The target is glucosamine 6-phosphate N-acetyltransferase from Giardia intestinalis.

Target sequence: MAKYLGRYSLRSIQERDLSRLTTLLEQLSVVGEVPREKLVSFYKSVSTNPSHDVTVVVDETDTVCACATLIIEPKLLHAGRSVGHIEDVVVDLTLRNQGIGRFLITSLIERARNNDCYKVILDTDPDTAEFYKKCGMKQKGLMMAIYF

Starting minibinder, 65 residues: GEIRLRSELDDNGIAIITIRAVKHVGGKEEIVQELTRRHKRAEITDEQVDDTAVELLIELNRLDR

A model of the two together, with the target as the first chain:
């Protein structure tokens, strides 16, 4: 029996998704209390910038069950081709290991390819690296961070 | 556009995977492209279903260029 029997839609974020999205993102990291003005600004930025693509997977009831962000960065390197950056990947805990994450990530990789990207990159930890390898990615280096 | 994924079993327990590219024109949905694959046997792994969905998604995105 197929592990995700049912119907899912993959689409760009809509304003109605914001509340559910903040709840879902808490499974990834600290969200906290987001001021309304920042929610409005975030949505306006995403909805008017095709290079900042927040994609959601919704179920039959239009409830967000996964999300990921693709940012297309213009560059001069590699004859002016772009780089795709994948950020903020969350699949709802109740749906993990059901192929939705791989489907979502593959969709973003293909979108980057179709938008003149010469590579797609992201940061991950050792626990999730095997998942991204199944999406066709290879480990290339170390993430460096400074937190304020 | 919107990408829709449907995974279901037919009356014989055979997995059928359907992927559709949909656009919205004047408040109506229009199917731009649809790909369907029926598995050869009833007992398949979850990974085989996932592989099929991903293969169809890749094919869809490359046809829709």
């Amino acid at each position: 029996m197929a592990k995700y029997l049912g119907r899912y839609s993959l689409r760009s974020i809509q304003e109605r998704d914001l509340s559910r999205l903040t709840t879902l993102l808490e499974q990834l990291s600290v969200v906290g209390e987001v001021p309304r003005e920042k929610l409005v600004s975030f949505y306006k930025s995403v909805s008017t910038n095709p290079s900042h693509d927040v994609t959601v997977v919704v179920d039959e009831t239009d409830t967000v069950c996964a999300c990921a962000t693709l940012i297309i960065e213009p560059k001069l390197l590699h004859a002016g081709r772009s780089v795709g950056h994948i950020e903020d990947v969350v699949v709802d805990l109740t749906l993990r290991n059901q192929g939705i994450g791989r489907f979502l990530i593959t969709s973003l990789i293909e979108r980057a390819r179709n938008n003149d990207c010469y590579k797609v990159i992201l940061d991950t930890d050792p626990d999730t690296a095997e998942f991204y390898k199944k999406c066709g990615m290879k480990q290339k280096g170390l993430m460096m961070a400074i937190y304020f | 556009g919107e990408i829709r994924l449907r995974s279901e079993l037919d009356d014989n327990g055979i997995a059928i995977i359907t992927i559709r590219a949909v656009k919205h024109v004047g408040g109506k949905e229009e199917i731009v492209q649809e790909l369907t694959r029926r598995h050869k046997r009833a007992e398949i792994t979850d990974e085989q279903v996932d592989d099929t969905a991903v293969e169809l998604l890749i094919e869809l995105n490359r046809l829709d260029r």

Nothing here has been measured in an assay: all structures and effects on binding are a model's predictions.

If we introduce I3W+R4K into the starting binder, should we expect it to improve? I3, in its first strand, pairs backbones with target L10 and rests against target F103, while R4 only grazes target Y8 and S9.

No, expect a steep decline. The model cannot place this variant reliably, so the start remains the running best. Tryptophan may be too bulky beside F103, though the two mutations are not separated.

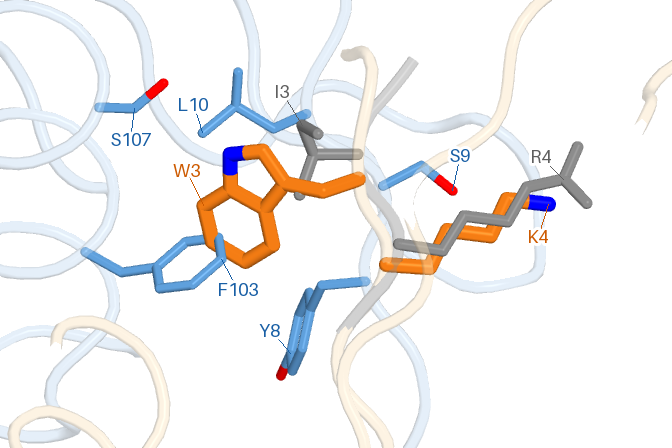
I3W+R4K laid onto the earlier pose near target Y8, S9, L10 and F103, with old side chains gray, new ones orange and target residues blue. Each close-up shows one of several predicted models, with close polar atoms joined by dashes; only those that persist from model to model count as bonds in the text.

Can you say whether A53Q+R65V raises binding? The binder's helical A53 sits against target F103. Its terminal R65 hydrogen-bonds to target N114 and lies near the like-charged target R113.

It doesn't; predicted binding falls sharply, and no dependable complex emerges. Glutamine may overfill a space suited to a methyl group, and valine cannot supply arginine's side-chain hydrogen bond.

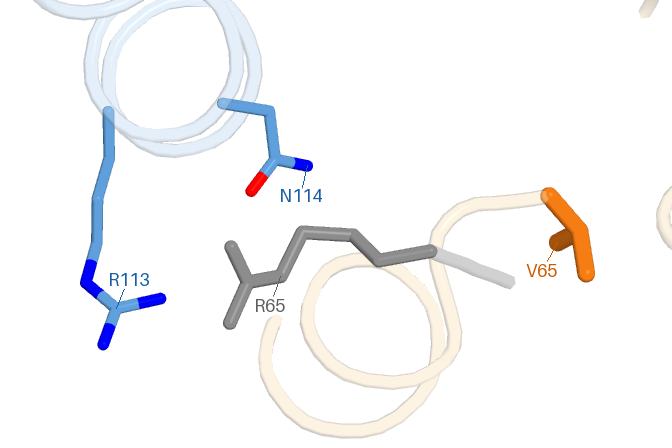
R65V overlaid on the earlier pose, beside target R113 and N114.

Does S7G+A53S weaken or strengthen binding? Binder S7 touches target Y4 and pairs backbones with target G6, and A53 meets target F103.

It weakens predicted binding greatly, leaving the binder's position uncertain. Glycine could loosen the pairing strand, while serine would put a hydroxyl against a nonpolar ring. Either might be responsible.

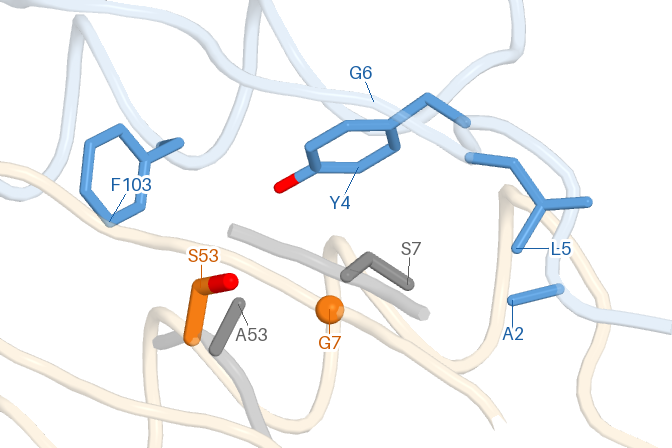
S7G+A53S on the earlier pose, with target Y4, G6 and F103.

Is R4Q+R6I a gain or a loss, in your view? Binder R4 hardly reaches the target, whereas R6 lies against target R7, positive charge beside positive charge.

Seemingly a gain, by the prediction, and this variant becomes the running best. I6 keeps the contact with R7 without the repulsion, Q4 stays peripheral, and binder R65 loses its hydrogen bond to target N114. Charge relief is the likely reason, perhaps aided by isoleucine's preference for strands, although Q4 may contribute.

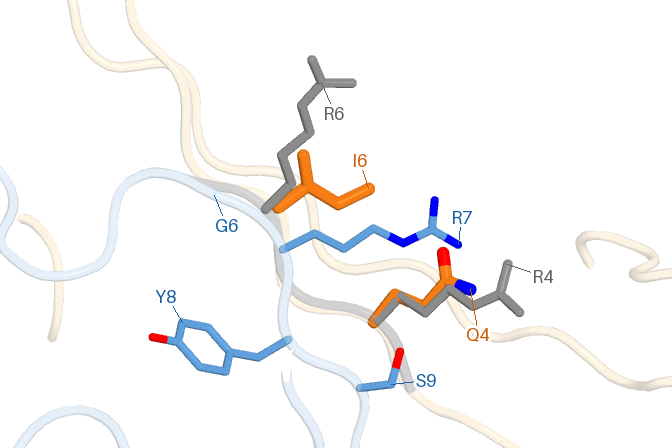
R4Q+R6I opposite target G6, R7, Y8 and S9.

Should we expect I6W+D50E to improve on this running best? I6 leans on target R7, and the binder's helical D50 hydrogen-bonds to target Y4 and touches target G99.

No, expect a decline. W6 still meets R7, and E50 touches Y4 but hydrogen-bonds to the G99 backbone instead. Binder S7 trades its pairing with target G6 for a bond to the backbone of target L5, while binder I3 and L9 lose packing contacts. This suggests a displaced strand, possibly from tryptophan's bulk.

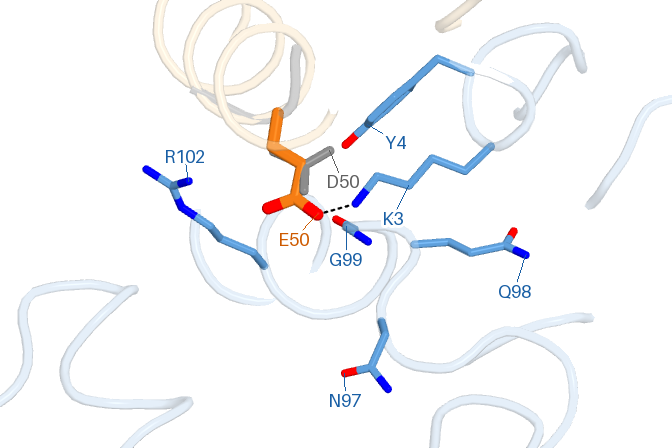
D50E among target Y4, G99 and R102.

Would you say L5A+R62K raises binding? Binder L5 pairs backbones with target Y8 and contacts target F103. R62 forms a salt bridge with target E110, close to target R113.

It doesn't; predicted binding is flat, and the running best stands. A5 retains both contacts, and K62 makes no lasting one. Neither leucine's full size nor that salt bridge appears essential, though opposing effects could cancel.

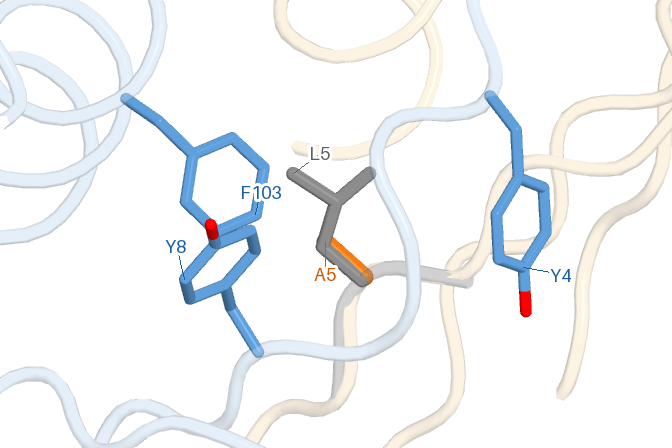
L5A beside target Y4, Y8 and F103.

Does L5A+D50H strengthen or weaken binding? This step again shortens the leucine next to target F103, and replaces the aspartate that meets target Y4 and G99.

It weakens it severely in the model, which finds no convincing placement. Since L5A is tolerated in the previous step, suspicion falls on histidine, whose mostly uncharged ring may fit poorly where an acid sat.

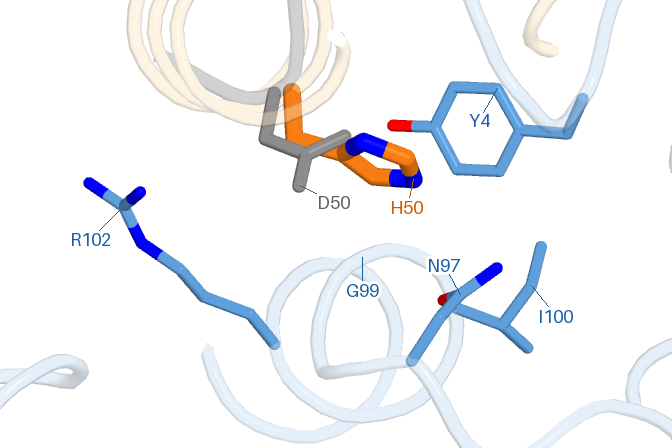
D50H superimposed on the earlier pose, near target Y4, G99 and R102.

Would you call L9E+L56I a gain or a loss? Binder L9 rests against target L5, and binder L56 has no consistent contact with the target.

Seemingly a large loss, with no trustworthy complex predicted. Glutamate might spoil a nonpolar contact, or the branched isoleucine might disturb the binder's own helix. The contacts do not decide between them.

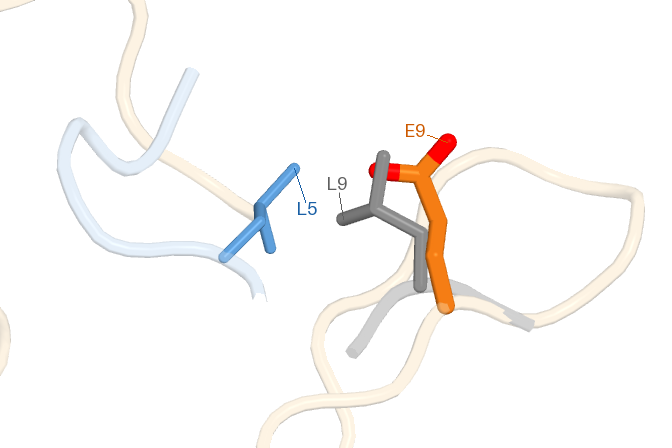
L9E on the earlier pose, next to target L5.

If we make E8D+R62I, should the binder improve? E8 merely brushes target L5, while R62 bridges to target E110.

No, expect a large decline, with the binding geometry unresolved. The salt bridge alone is a poor explanation, since the R62K variant loses it without apparent cost. Aspartate's low preference for strands may matter, but the cause remains unclear.

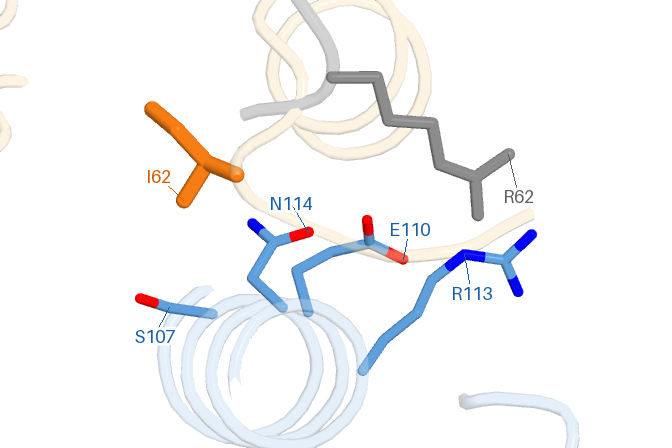
R62I overlaid on the earlier pose, with target E110, R113 and N114.

Can you tell whether S7Q+L57V raises binding? Binder S7 adjoins target Y4 and G6, and L57 lies across F103, T106 and S107 of the target's helix.

It doesn't; computed binding is level, so neither mutation is kept. Both new residues preserve the old contacts. Elsewhere, binder E47 gains a salt bridge to target K134 and Q4 meets target S9, while D50 gains contact with target R102 but loses its hydrogen bond to Y4. These shifts may offset one another.

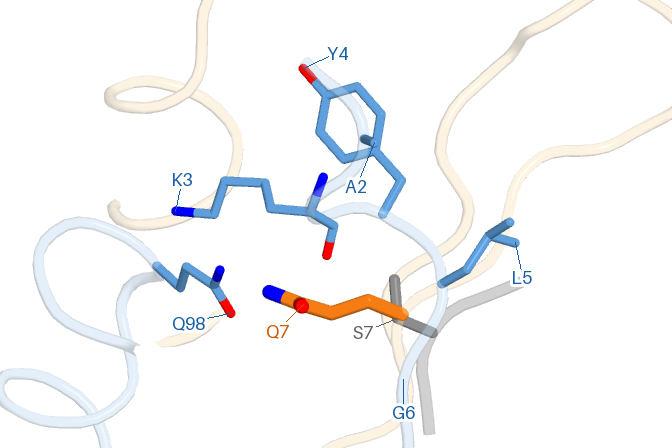
S7Q near target Y4, L5 and G6.

Does Q4N+L57P weaken or strengthen binding? Q4 skims target R7, Y8 and S9, and L57 presses on the target's helix around F103.

It weakens predicted binding drastically, and the model settles on no clear arrangement. Proline is the likelier cause, because it lacks the backbone NH needed to continue a helix's hydrogen bonds.

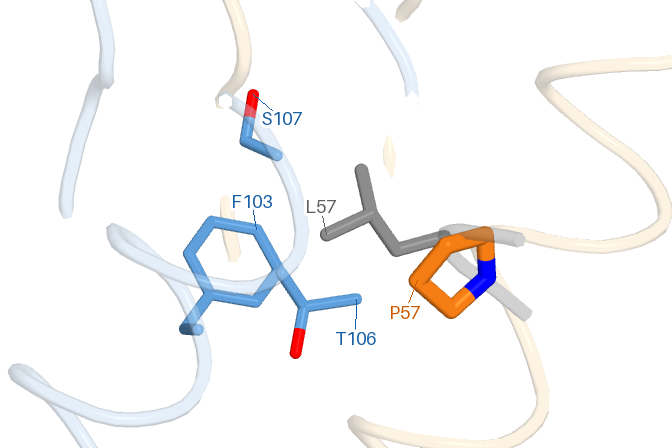
L57P laid onto the earlier pose, facing target F103, T106 and S107.

In your view, is E2D+I19F a gain or a loss? Binder E2 hydrogen-bonds to target S9 and touches target R11. I19 reaches target F103 from the binder's second strand.

Seemingly a heavy loss, with no reliable fit predicted. Aspartate may be too short to reach S9, and phenylalanine may crowd the side chains already surrounding F103.

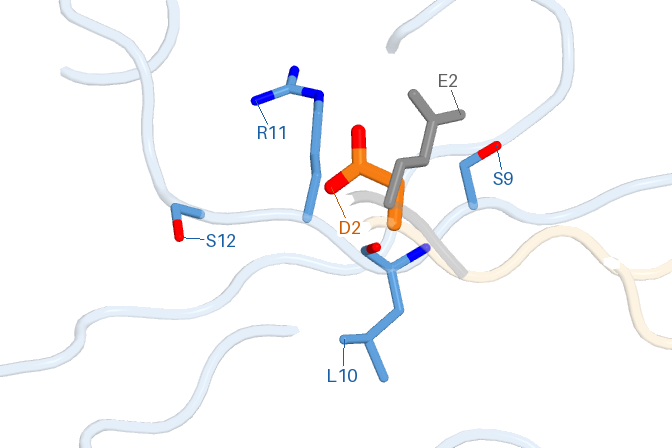
E2D on the earlier pose, beside target S9, L10 and R11.

Would you say L5M+L57F raises binding? Both binder leucines contact target F103, one from the strand and one from the helix.

It doesn't; it lowers predicted binding. M5 adds packing against target Y4 and Y8, and F57 extends to target E110, but binder L9 loses target L5 and binder N61 loses E110. The longer side chains plausibly win their contacts by pushing other parts of the interface apart.

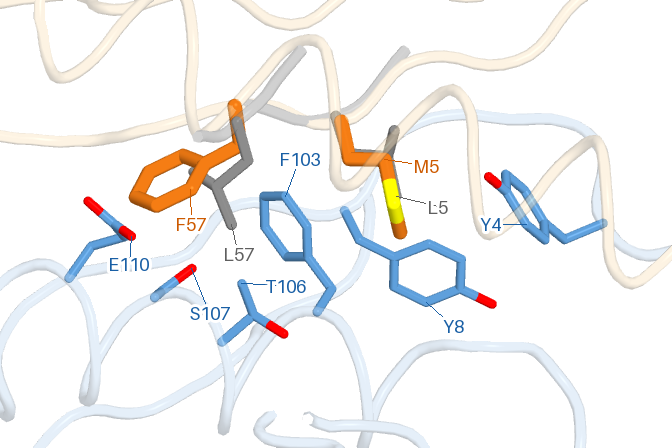
L5M+L57F with target Y4, Y8, F103 and E110.

Is binding weakened or strengthened by L5R+I58A? Binder L5 sits by target Y8 and F103, and I58 covers target T106 and E110.

Greatly weakened, the model predicts, and it cannot position the binder with confidence. Arginine would probably bury a charge in the nonpolar cluster around F103, while alanine offers less surface for packing between the helices.

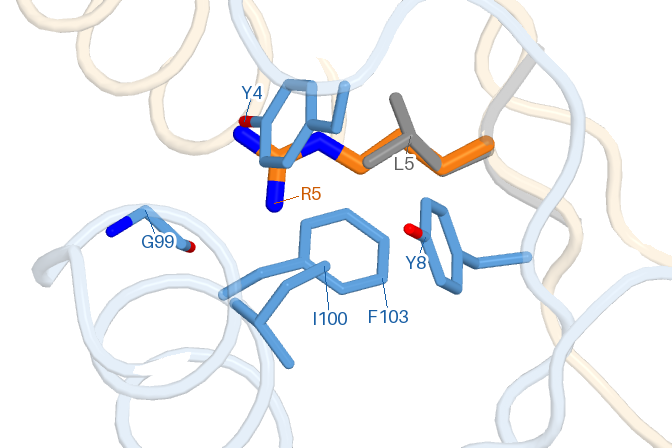
L5R superimposed on the earlier pose, among target Y4, Y8, I100 and F103.

Would you judge S7I+D64L a gain or a loss? S7 touches target Y4 and pairs with target G6, while binder D64 has no regular partner on the target.

Seemingly a gain in predicted binding, and both mutations join the running best. I7 keeps those contacts and adds target L5. L64 remains unengaged, and binder R62 loses both its salt bridge to target E110 and its proximity to target R113. A nonpolar, strand-favoring residue plausibly suits the Y4 and L5 surface, though L64 could help by stabilizing the binder's helix.

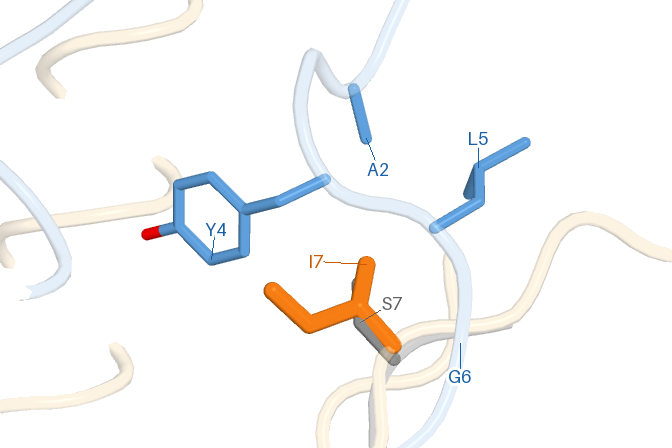
S7I against target Y4, L5 and G6.

If we add L57P+N61S, should we expect improvement? L57 contacts target F103, T106 and S107, and N61, a turn further along the binder's helix, touches target E110.

No, expect a severe decline, with no credible bound structure. Both variants containing P57 fare badly, which points to a disrupted helix, although serine's share is unknown.

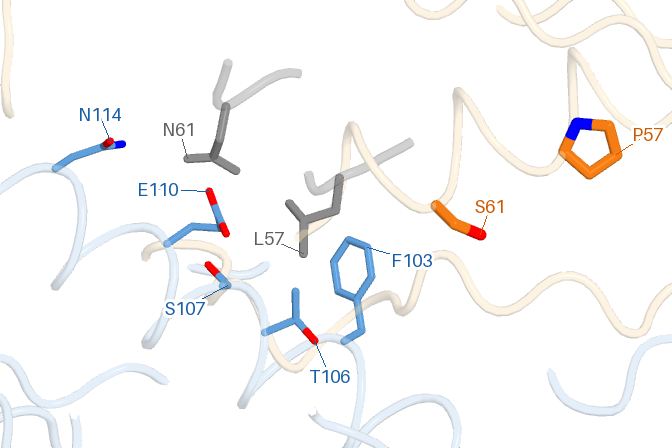
L57P+N61S on the earlier pose, opposite target F103, T106, E110 and N114.

Can you say whether D51F+L57A raises binding? Binder D51 forms a salt bridge with target R102, and L57 spans target F103, T106 and S107.

It doesn't; predicted binding drops far, and the new contacts cannot be read reliably. Phenylalanine cannot pair charges with R102, and alanine probably leaves a gap between the helices. This step cannot apportion the damage.

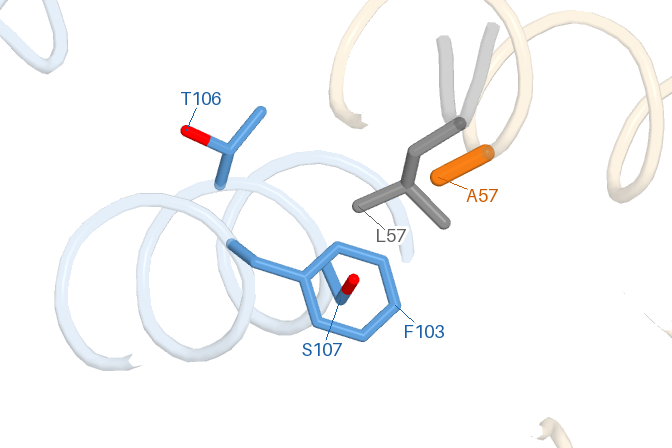
L57A facing target F103, T106 and S107.

Does I19V+D50E weaken or strengthen binding? I19 touches target F103, while D50 hydrogen-bonds to target Y4 and lies against target Y4 and G99.

It strengthens predicted binding, and the pair is carried forward. V19 and E50 retain these contacts, and binder N61 gains a hydrogen bond to target N114. A smaller residue at F103 and a longer acid may let the helix seat better. D50E also appears in the poorer I6W variant, so its effect may depend on context, or its partners may drive both results.

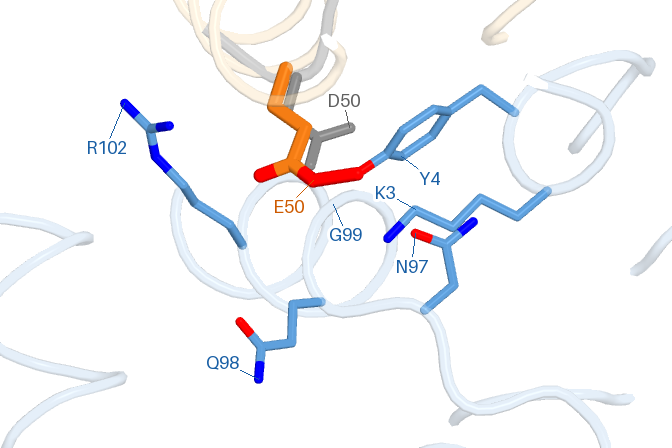
D50E with target K3, Y4, G99 and R102.

Is L9E+I58V a gain or a loss, as you see it? Binder L9 now only grazes target L5, and I58 contacts target T106 and E110.

Seemingly neither; the prediction is a wash, and the running best is unchanged. E9 still brushes target L5, and V58 keeps E110 but loses T106. This tolerance hints that L56I caused the earlier L9E+L56I loss, although L9 is more engaged in that background.

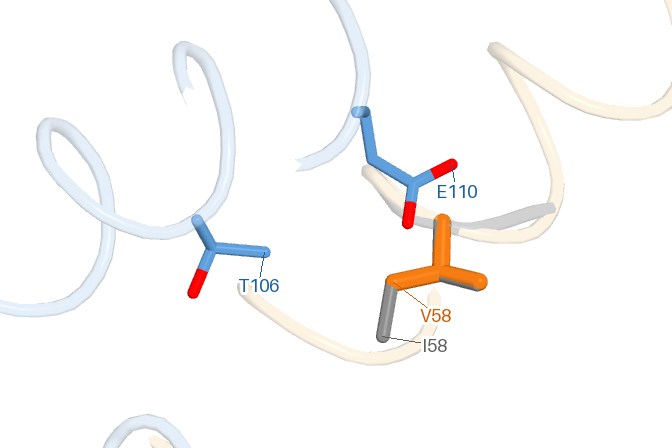
I58V beside target T106 and E110.

The best design overall carries R4Q+R6I+S7I+I19V+D50E+D64L. It is predicted to bind far better than the start, with a confidently modelled interface.

Final sequence: GEIQLIIELDDNGIAIITVRAVKHVGGKEEIVQELTRRHKRAEITDEQVEDTAVELLIELNRLLR

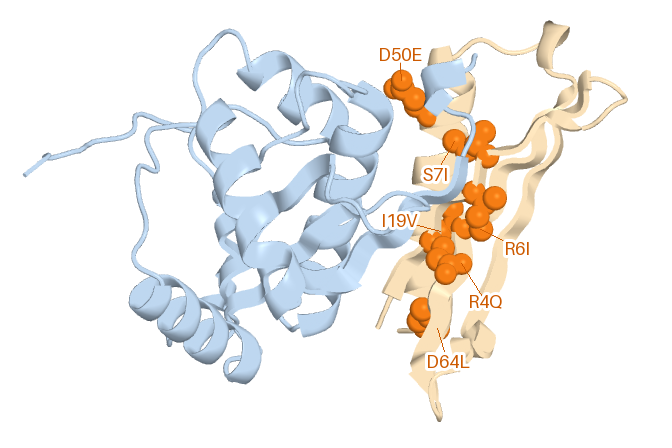
The whole final complex, with the target pale blue, the binder pale orange and side chains that differ from the start as orange spheres.

The predictions favor a binder strand whose positions 3, 5 and 7 pair backbones with target L10, Y8 and G6. Isoleucine appears to suit position 6, where arginine would face target R7, and position 7, against target Y4 and L5. Target F103 is best surrounded by small to medium nonpolar side chains, here binder I3, L5, V19, A53 and L57. Along the binder's helix, the favored design places acids at 50 and 51 for target Y4 and R102, nonpolar residues at 54 and 58 over target T106, and an amide at 61 for target N114.

Because mutations come in pairs, the cautions are inferences: avoid bulky, polar or charged replacements around target F103, histidine at binder position 50, glycine in the pairing strand and proline in the binding helix.